# A helical minibinder against a Varibaculum acetyltransferase

The target is ribosomal protein S18-alanine N-acetyltransferase from Varibaculum.

Target sequence: MSSCVSLSLEDVPALLALEKACFGGEAFTDTQLRQLLSARYGLAMGIWEDSLLVGAALLEVLVPESELHSLAVLPGKRRRGLGAALLKSALSAARKRGATEMFLEVRRSNQAAIALYERAGFAALSVRRGYYSHPREDALVMRKRLASPSPGPIGVEITSP

Starting binder, 82 residues: MSRLEELKEIFRRFFEENKDLPDDEYYERLRELFIELFKRGYTKSEFQLALDEVSDIIYGRDLRRVYNTFKNARREYKEAQQ

Folding the sequences together gives this model.
Amino acid sequence: MSSCVSLSLEDVPALLALEKACFGGEAFTDTQLRQLLSARYGLAMGIWEDSLLVGAALLEVLVPESELHSLAVLPGKRRRGLGAALLKSALSAARKRGATEMFLEVRRSNQAAIALYERAGFAALSVRRGYYSHPREDALVMRKRLASPSPGPIGVEITSP
Amino acid sequence: MSRLEELKEIFRRFFEENKDLPDDEYYERLRELFIELFKRGYTKSEFQLALDEVSDIIYGRDLRRVYNTFKNARREYKEAQQ
């Protein structure tokens, strides 16, 4: 969380390189990245090691909902908790903007990502058949509610009368 | 009829009634339908659940483009709320 920083249009070249390295032909394009970061609803969070962008999260917030579009960590930088840190930062940013839930899609075969999302409190909502291509594969649609009573400030917020 | 069942019926009817349109006309009408339904107050969750449950009846249309049309219409609608 404290190691994640907001990204801007100036960072699009680094974001594009990261996206290509992680997703190849399914990566966000330059145009798509610039459209997201120019829109009021668009956000990107990144982790830098020196001048190298080693991970990023791309999301949108359209209150009351939000959506995680991409969570990328360079292959050589995985298994260091960077994905969890990016996800935590994205959830925090969405909550600060007033989102009460976050959605995502993930390939059903991507068990590592699904496990990461489940540990972060996402639950399966539906299956989107044949959503992905090359190869063709179903998506698992997952959701996390963000408007749950906080166990935080004084611990007295009650979810029900 | 539940809100979810109402949406599913609306989508099924749309997909059937417009199955023979050229893509450009089809997706413009789909965009218009989505915006009208947003005006009625259906949530993103209701939309996604309804679309996911009936998406097998799209008569050869590109499913990814259907969902992208939804996402773009949602962005358009929310921008207009400013």

All structures and binding outcomes here come from computation, and none has been measured.

The binder lays its third and fourth helices across the target's strands and neighboring loops. On helix 3, Lys44 meets the target's Glu65, Glu67 and Phe103, Leu49 rests on Leu125, and Asp52 engages Ser126 and Arg128. On helix 4, Arg64 and Tyr67 lie against the target's Tyr131, while Lys71, Arg74 and Arg75 form salt bridges across an acidic patch made of Glu60, Glu65, Glu67 and Glu105.

Each mutant carries several swaps and is compared with the parent sequence, the best design up to that point.

## 1. Positions 44 and 63

With Lys44 to Glu and Leu63 to Phe, the mutant ranks worse and is set aside. Lys44 has a salt bridge to the target's Glu67, whereas glutamate, plausibly repelled there, finds no lasting partner. Phe63 presses against the target's Arg128, Gly130 and Tyr131, a stretch that leucine only grazes. The binder also repositions, and helix 3 loses contacts with the target's Leu125, Ser126 and Arg143.

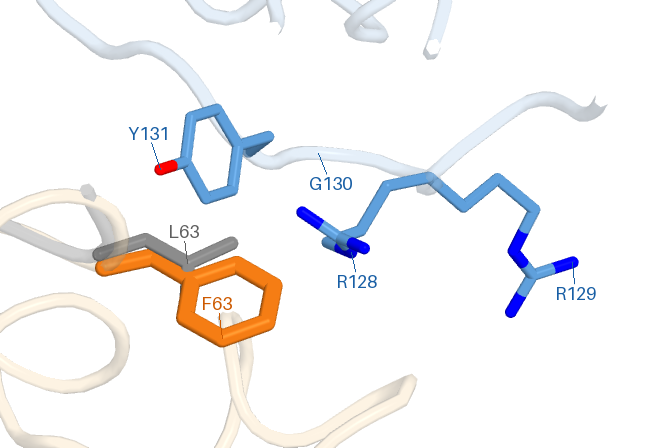
Leu63 to Phe near target Arg128, Gly130 and Tyr131, with the old binder overlaid on the new pose (old side chain gray, new orange, target residues blue). The close-ups each come from a single predicted structure, whose polar contacts are dashed; only those that persist from model to model count as bonds in the text.

## 2. Positions 45 and 75

Ser45 to Glu with Arg75 to Asp is predicted to bind far worse. On helix 3, position 45 gives up its hydrogen bond to the target's Arg143. Asp75 still touches the target's Tyr41, but puts a negative charge beside Glu60, arginine's salt-bridge partner. That repulsion probably contributes, and the binder again moves and loses helix 3 contacts.

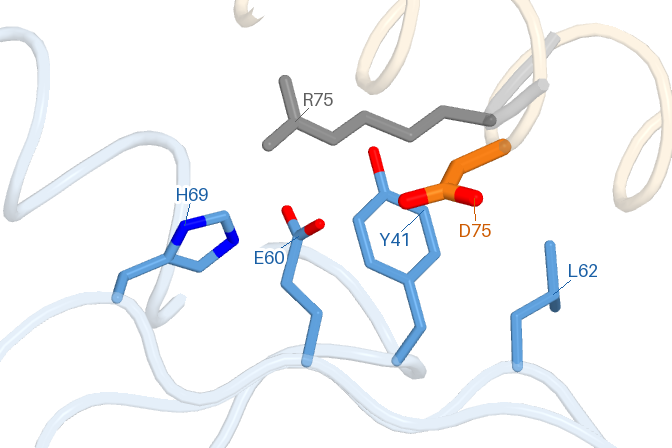
Arg75 to Asp beside target Tyr41, Glu60 and Leu62.

## 3. Positions 75 and 79

After Arg75 to His and Glu79 to Arg, predicted affinity falls sharply. In the parent sequence, Arg75 holds the target's Tyr41 and Glu60, while Glu79 brushes Arg40 and Tyr41. The mutant cannot be placed reliably, so I can only suggest that removing a salt bridge and adding positive charge near the target's Arg40 are unwelcome.

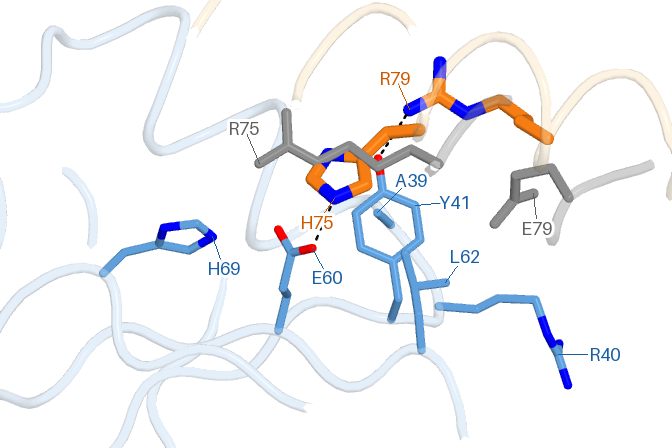
Arg75 to His and Glu79 to Arg, with target Arg40, Tyr41 and Glu60.

## 4. Positions 64 and 75

Pairing Arg64 to Ile with Arg75 to His ranks far worse. Isoleucine keeps arginine's contact with the target's Tyr131. His75 sits against the target's Tyr41 and Leu62 and hydrogen-bonds to Glu60, but, being mostly neutral, offers no salt bridge. The binder's Lys71 also loses its bridge to Glu105. Weaker charge pairing may be the cost, although Arg74 picks up the target's Glu60.

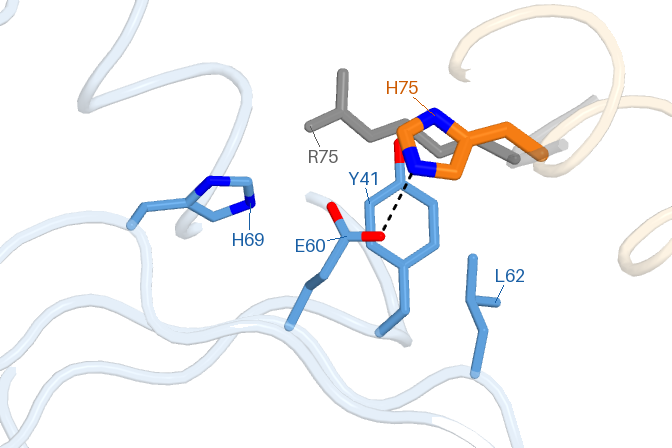
Arg75 to His among target Tyr41, Glu60 and Leu62.

## 5. Positions 74, 75, 78 and 79

This mutant combines Arg74 to Gln, Arg75 to Val, Lys78 to Met and Glu79 to Arg, and is predicted to bind much worse. No trustworthy complex emerges. The swaps remove the side chains that bridge to the target's Glu65 and Glu60 and hydrogen-bond to its Val63 backbone. Stripping so much from helix 4 is a plausible cause, but no single swap can be blamed.

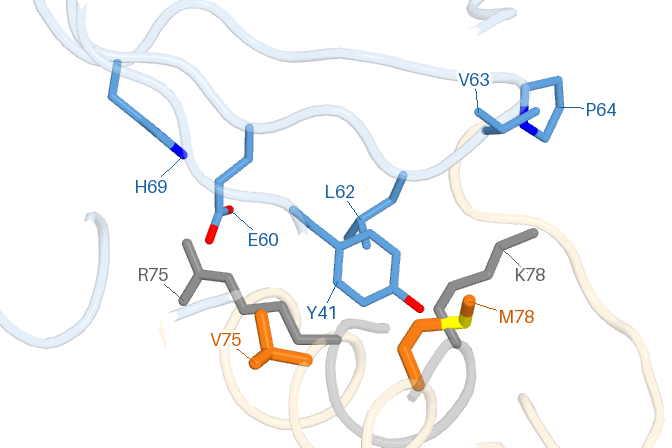
Lys78 to Met and Arg75 to Val, with target Tyr41, Glu60, Leu62 and Val63.

## 6. Positions 71 and 75

Lys71 to Arg with Arg75 to Met leaves predicted affinity about level, and the parent sequence stays. Arg71 keeps the bridges to the target's Glu67 and Glu105 and adds a hydrogen bond to Tyr131, though it approaches the similarly charged Arg128. Met75 lies along the target's Tyr41 and Glu60 without a salt bridge. That bridge is therefore dispensable here, perhaps offset by Arg71 or by the binder's altered seating.

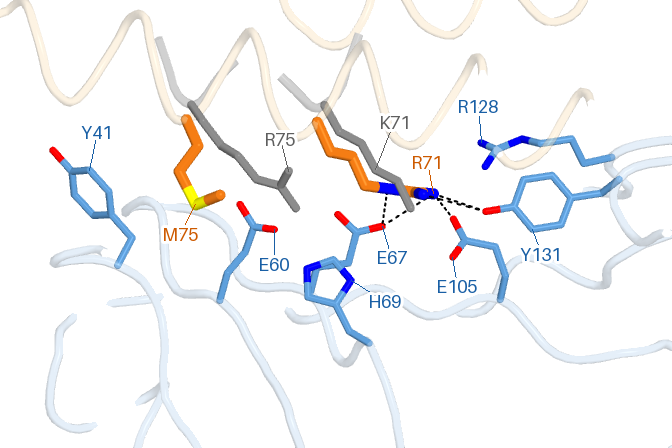
Lys71 to Arg and Arg75 to Met, with target Tyr41, Glu60, Glu67, Glu105 and Tyr131.

## 7. Positions 63 and 64

With Leu63 to Val and Arg64 to Asn, the mutant ranks better and becomes the parent sequence. Valine settles against the target's Gly130, where leucine only skims the loop. Asn64 touches the target's Tyr131 less than arginine does, while the binder's Asp52 gains packing against Arg128. Smaller side chains may let this loop sit more comfortably, though I cannot separate the two swaps.

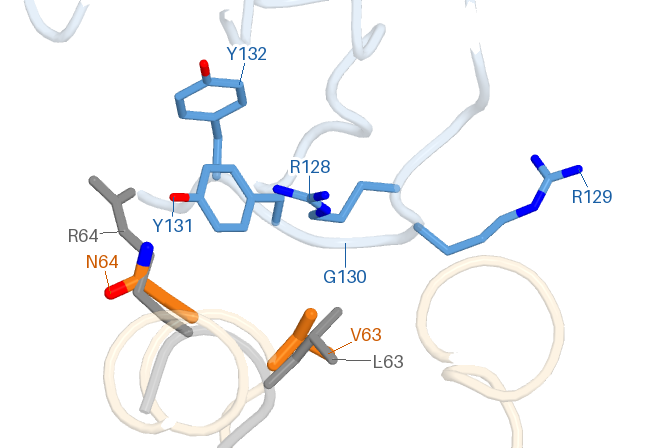
Leu63 to Val and Arg64 to Asn along the target stretch from Arg128 to Tyr132.

## 8. Positions 63 and 67

Predicted affinity falls steeply with Val63 to Asn and Tyr67 to Lys, and the mutant has no dependable placement. In the parent sequence, Val63 contacts the target's Gly130, and the Tyr67 ring lies against Arg128 and Tyr131. The swaps trade these surfaces for polar groups and would bring a positive charge near that arginine, which probably suits the site poorly.

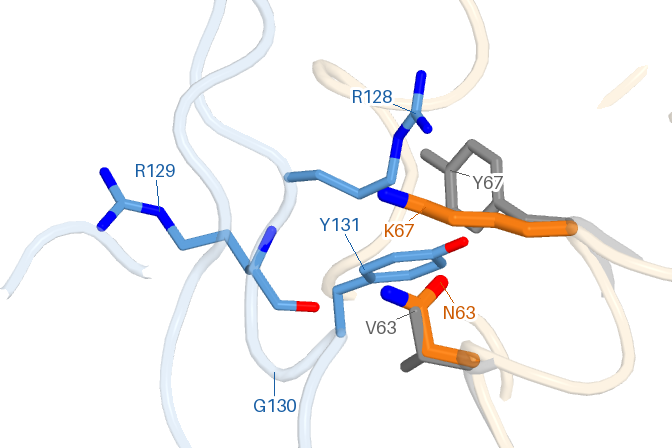
Tyr67 to Lys and Val63 to Asn near target Arg128, Gly130 and Tyr131, with the mutant overlaid on the earlier pose.

## 9. Positions 44 and 45

Lys44 to Leu with Ser45 to Ala is predicted to bind better, and both swaps are carried forward. Leu44 forfeits the salt bridge but lies against the target's Glu65, Glu67 and Phe103, with a backbone hydrogen bond to Glu65. Ala45 also meets Phe103, which serine by now only brushes. A nonpolar cover for that ring seems to outweigh lost charge pairs, including Lys71's with Glu67. The binder's Arg74 also gains contact with the target's Leu62.

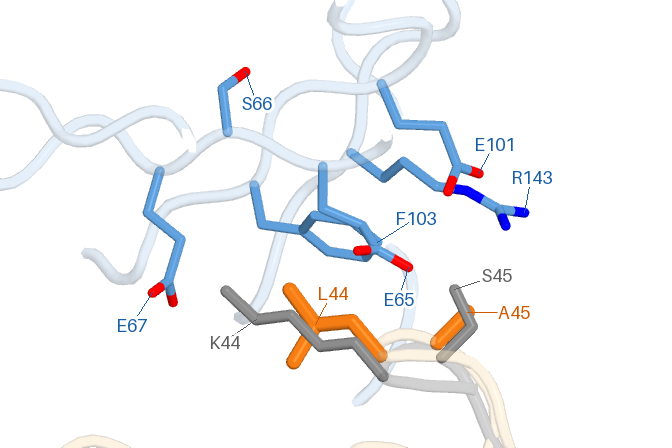
Lys44 to Leu and Ser45 to Ala beside target Glu65, Glu67 and Phe103.

## 10. Positions 75 and 79

Arg75 to Met together with Glu79 to Met ranks far below the parent sequence. Both methionines keep contact with the target's Tyr41, and the evident loss is the bridge to Glu60. Since Met75 is tolerated in mutant 6, its cost may depend on context, or Glu79 may matter more than its contacts suggest.

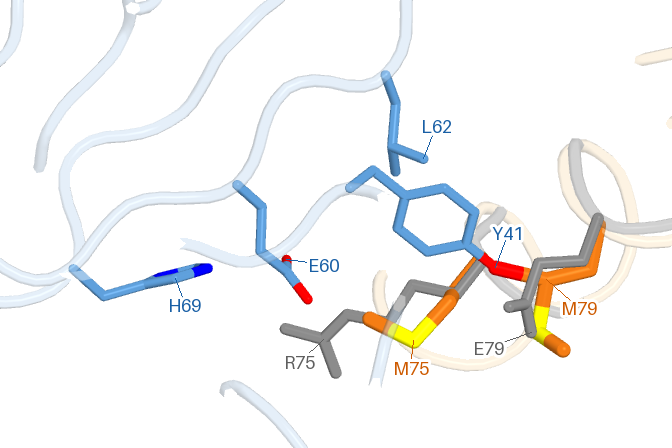
Arg75 to Met and Glu79 to Met near target Tyr41 and Glu60.

## 11. Positions 52 and 78

The mutant with Asp52 to Ile and Lys78 to Tyr is predicted to bind far worse. Asp52 hydrogen-bonds to the target's Ser126 and pairs with Arg128, whereas isoleucine merely touches Ser126. Tyr78 trades lysine's hydrogen bond to the target's Val63 backbone for broader contact across Tyr41, Leu62 and Val63. Losing the aspartate's polar interactions looks the likelier cause, even though the binder's Gln48 now bonds to Arg128.

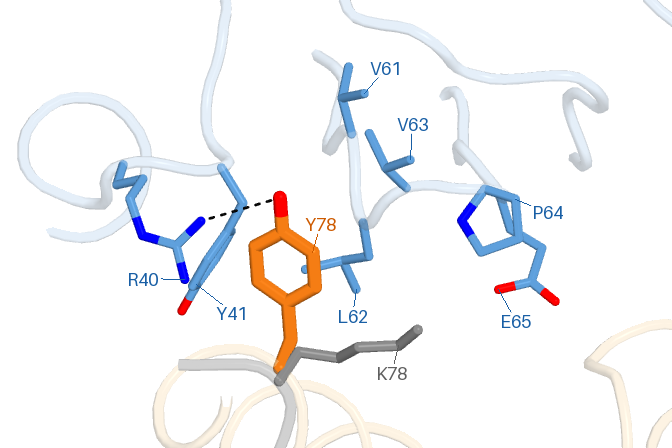
Lys78 to Tyr against target Tyr41, Leu62 and Val63.

## 12. Positions 74 and 78

Arg74 to Gln and Lys78 to Glu bring a large fall in predicted affinity. Both new side chains still touch the target's Leu62, but the salt bridge to Glu65 and the hydrogen bonds to the Leu62 and Val63 backbone disappear. Replacing two positive charges with a neutral and a negative group probably sits badly beside the acidic patch.

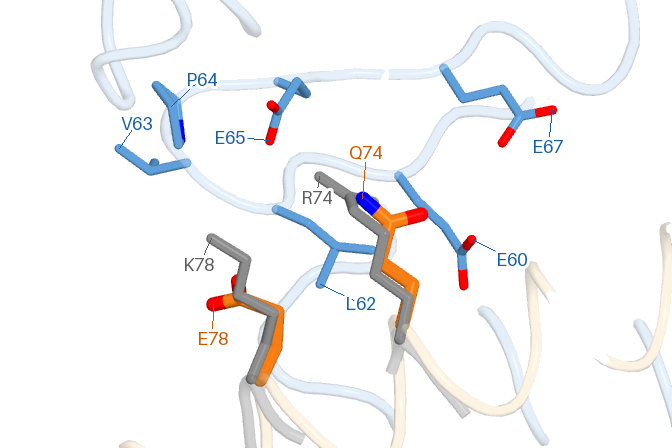
Arg74 to Gln and Lys78 to Glu near target Leu62, Val63 and Glu65.

## 13. Positions 48, 56, 59 and 78

With Gln48 to Asn, Asp56 to Pro, Tyr59 to Glu and Lys78 to Tyr, predicted affinity rises, and this becomes the parent sequence. Asn48 hydrogen-bonds to the target's Arg128, where glutamine makes only glancing contacts. Pro56 gives up a salt bridge to Arg129, and loop position 59 has no stable target contact either way. Tyr78 covers the target's Tyr41 and Leu62, and the binder's Arg74 gains a bridge to Glu67.

The credit cannot be divided, but finding Tyr78 acceptable here points further toward Ile52 as mutant 11's problem.

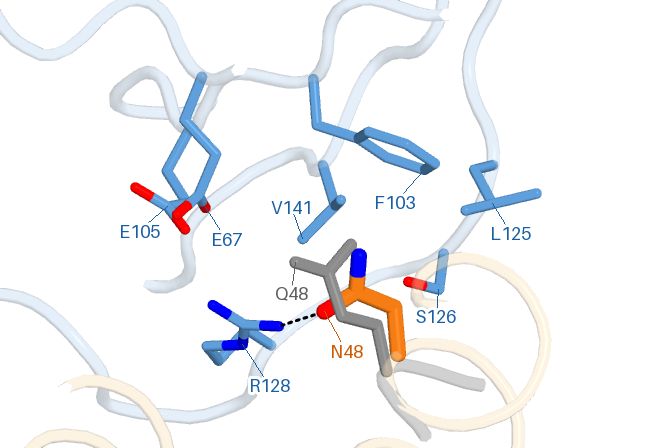
Gln48 to Asn near target Leu125, Arg128 and Val141.

## 14. Positions 55 and 64

Ser55 to Gly with Asn64 to Lys ranks about the same, so the parent sequence is retained. Position 55, on helix 3, stays clear of the target. Asn64, which now hydrogen-bonds to the target's Tyr131 backbone, gives way to a lysine that leans on that residue. The two contacts may be roughly interchangeable.

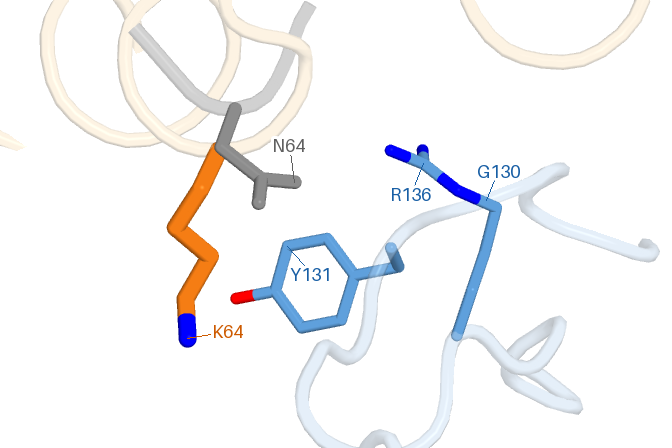
Asn64 to Lys beside target Gly130 and Tyr131.

## 15. Positions 49 and 82

Leu49 to Phe with Gln82 to Glu is predicted to bind worse. Leucine sits against the target's Leu125, while the larger ring hardly reaches Leu125 or Ser126. At the binder's tail, Glu82 turns a faint contact with the target's Arg40 into a salt bridge. That exposed pair apparently fails to make up for the poorer hydrophobic fit.

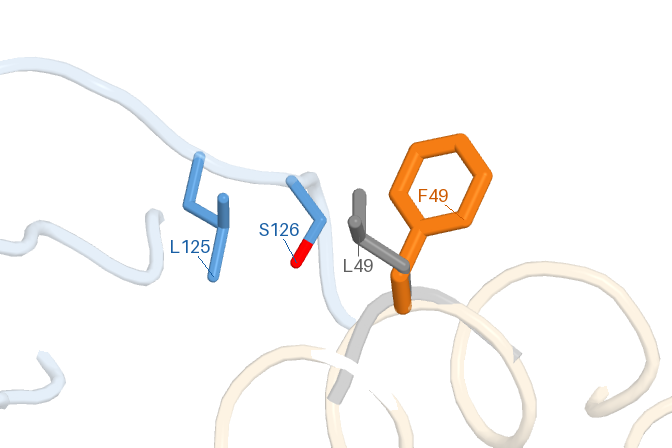
Leu49 to Phe beside target Leu125 and Ser126.

## The resulting design

Mutant 13 is the best overall, ranking far better than the start with a confidently predicted interface. It carries the swaps from mutants 7, 9 and 13.

Final sequence: MSRLEELKEIFRRFFEENKDLPDDEYYERLRELFIELFKRGYTLAEFNLALDEVSPIIEGRDVNRVYNTFKNARREYYEAQQ

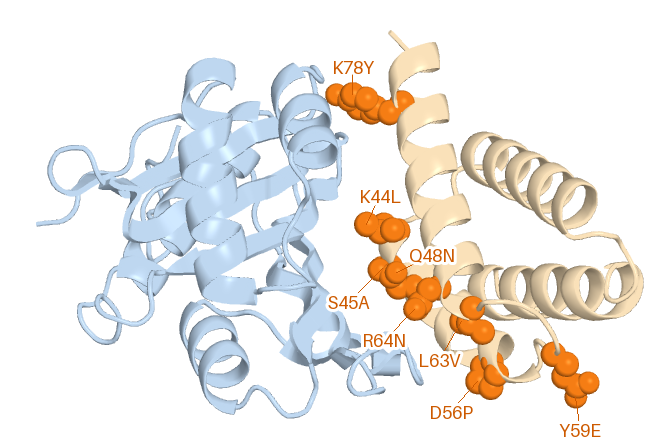
The final complex, with the target pale blue, the binder pale orange and side chains that differ from the start as orange spheres.

## What this target wants

On the binder's helix 3, the predictions favor nonpolar Leu44 and Ala45 over the target's Phe103, Leu49 against Leu125, and Asp52 engaging Ser126 and Arg128, with Asn48 also bonding to that arginine.

On helix 4, they favor compact Val63 and aromatic Tyr67 beside the target's Arg128 to Tyr131 stretch, while position 64 accepts asparagine or lysine. Positive side chains at 71, 74 and 75 complement the target's glutamates, although methionine at 75 is tolerated in one mutant that also has Arg71. Tyr78 fits over the target's Tyr41 and Leu62, with Glu79 also touching Tyr41.

The predictions disfavor mutants with acids at binder positions 44, 45, 75 or 78, phenylalanine at 49 or 63, or the loss of Asp52, Tyr67 or Arg74. Because every swap comes with others, these preferences are inferences from combinations.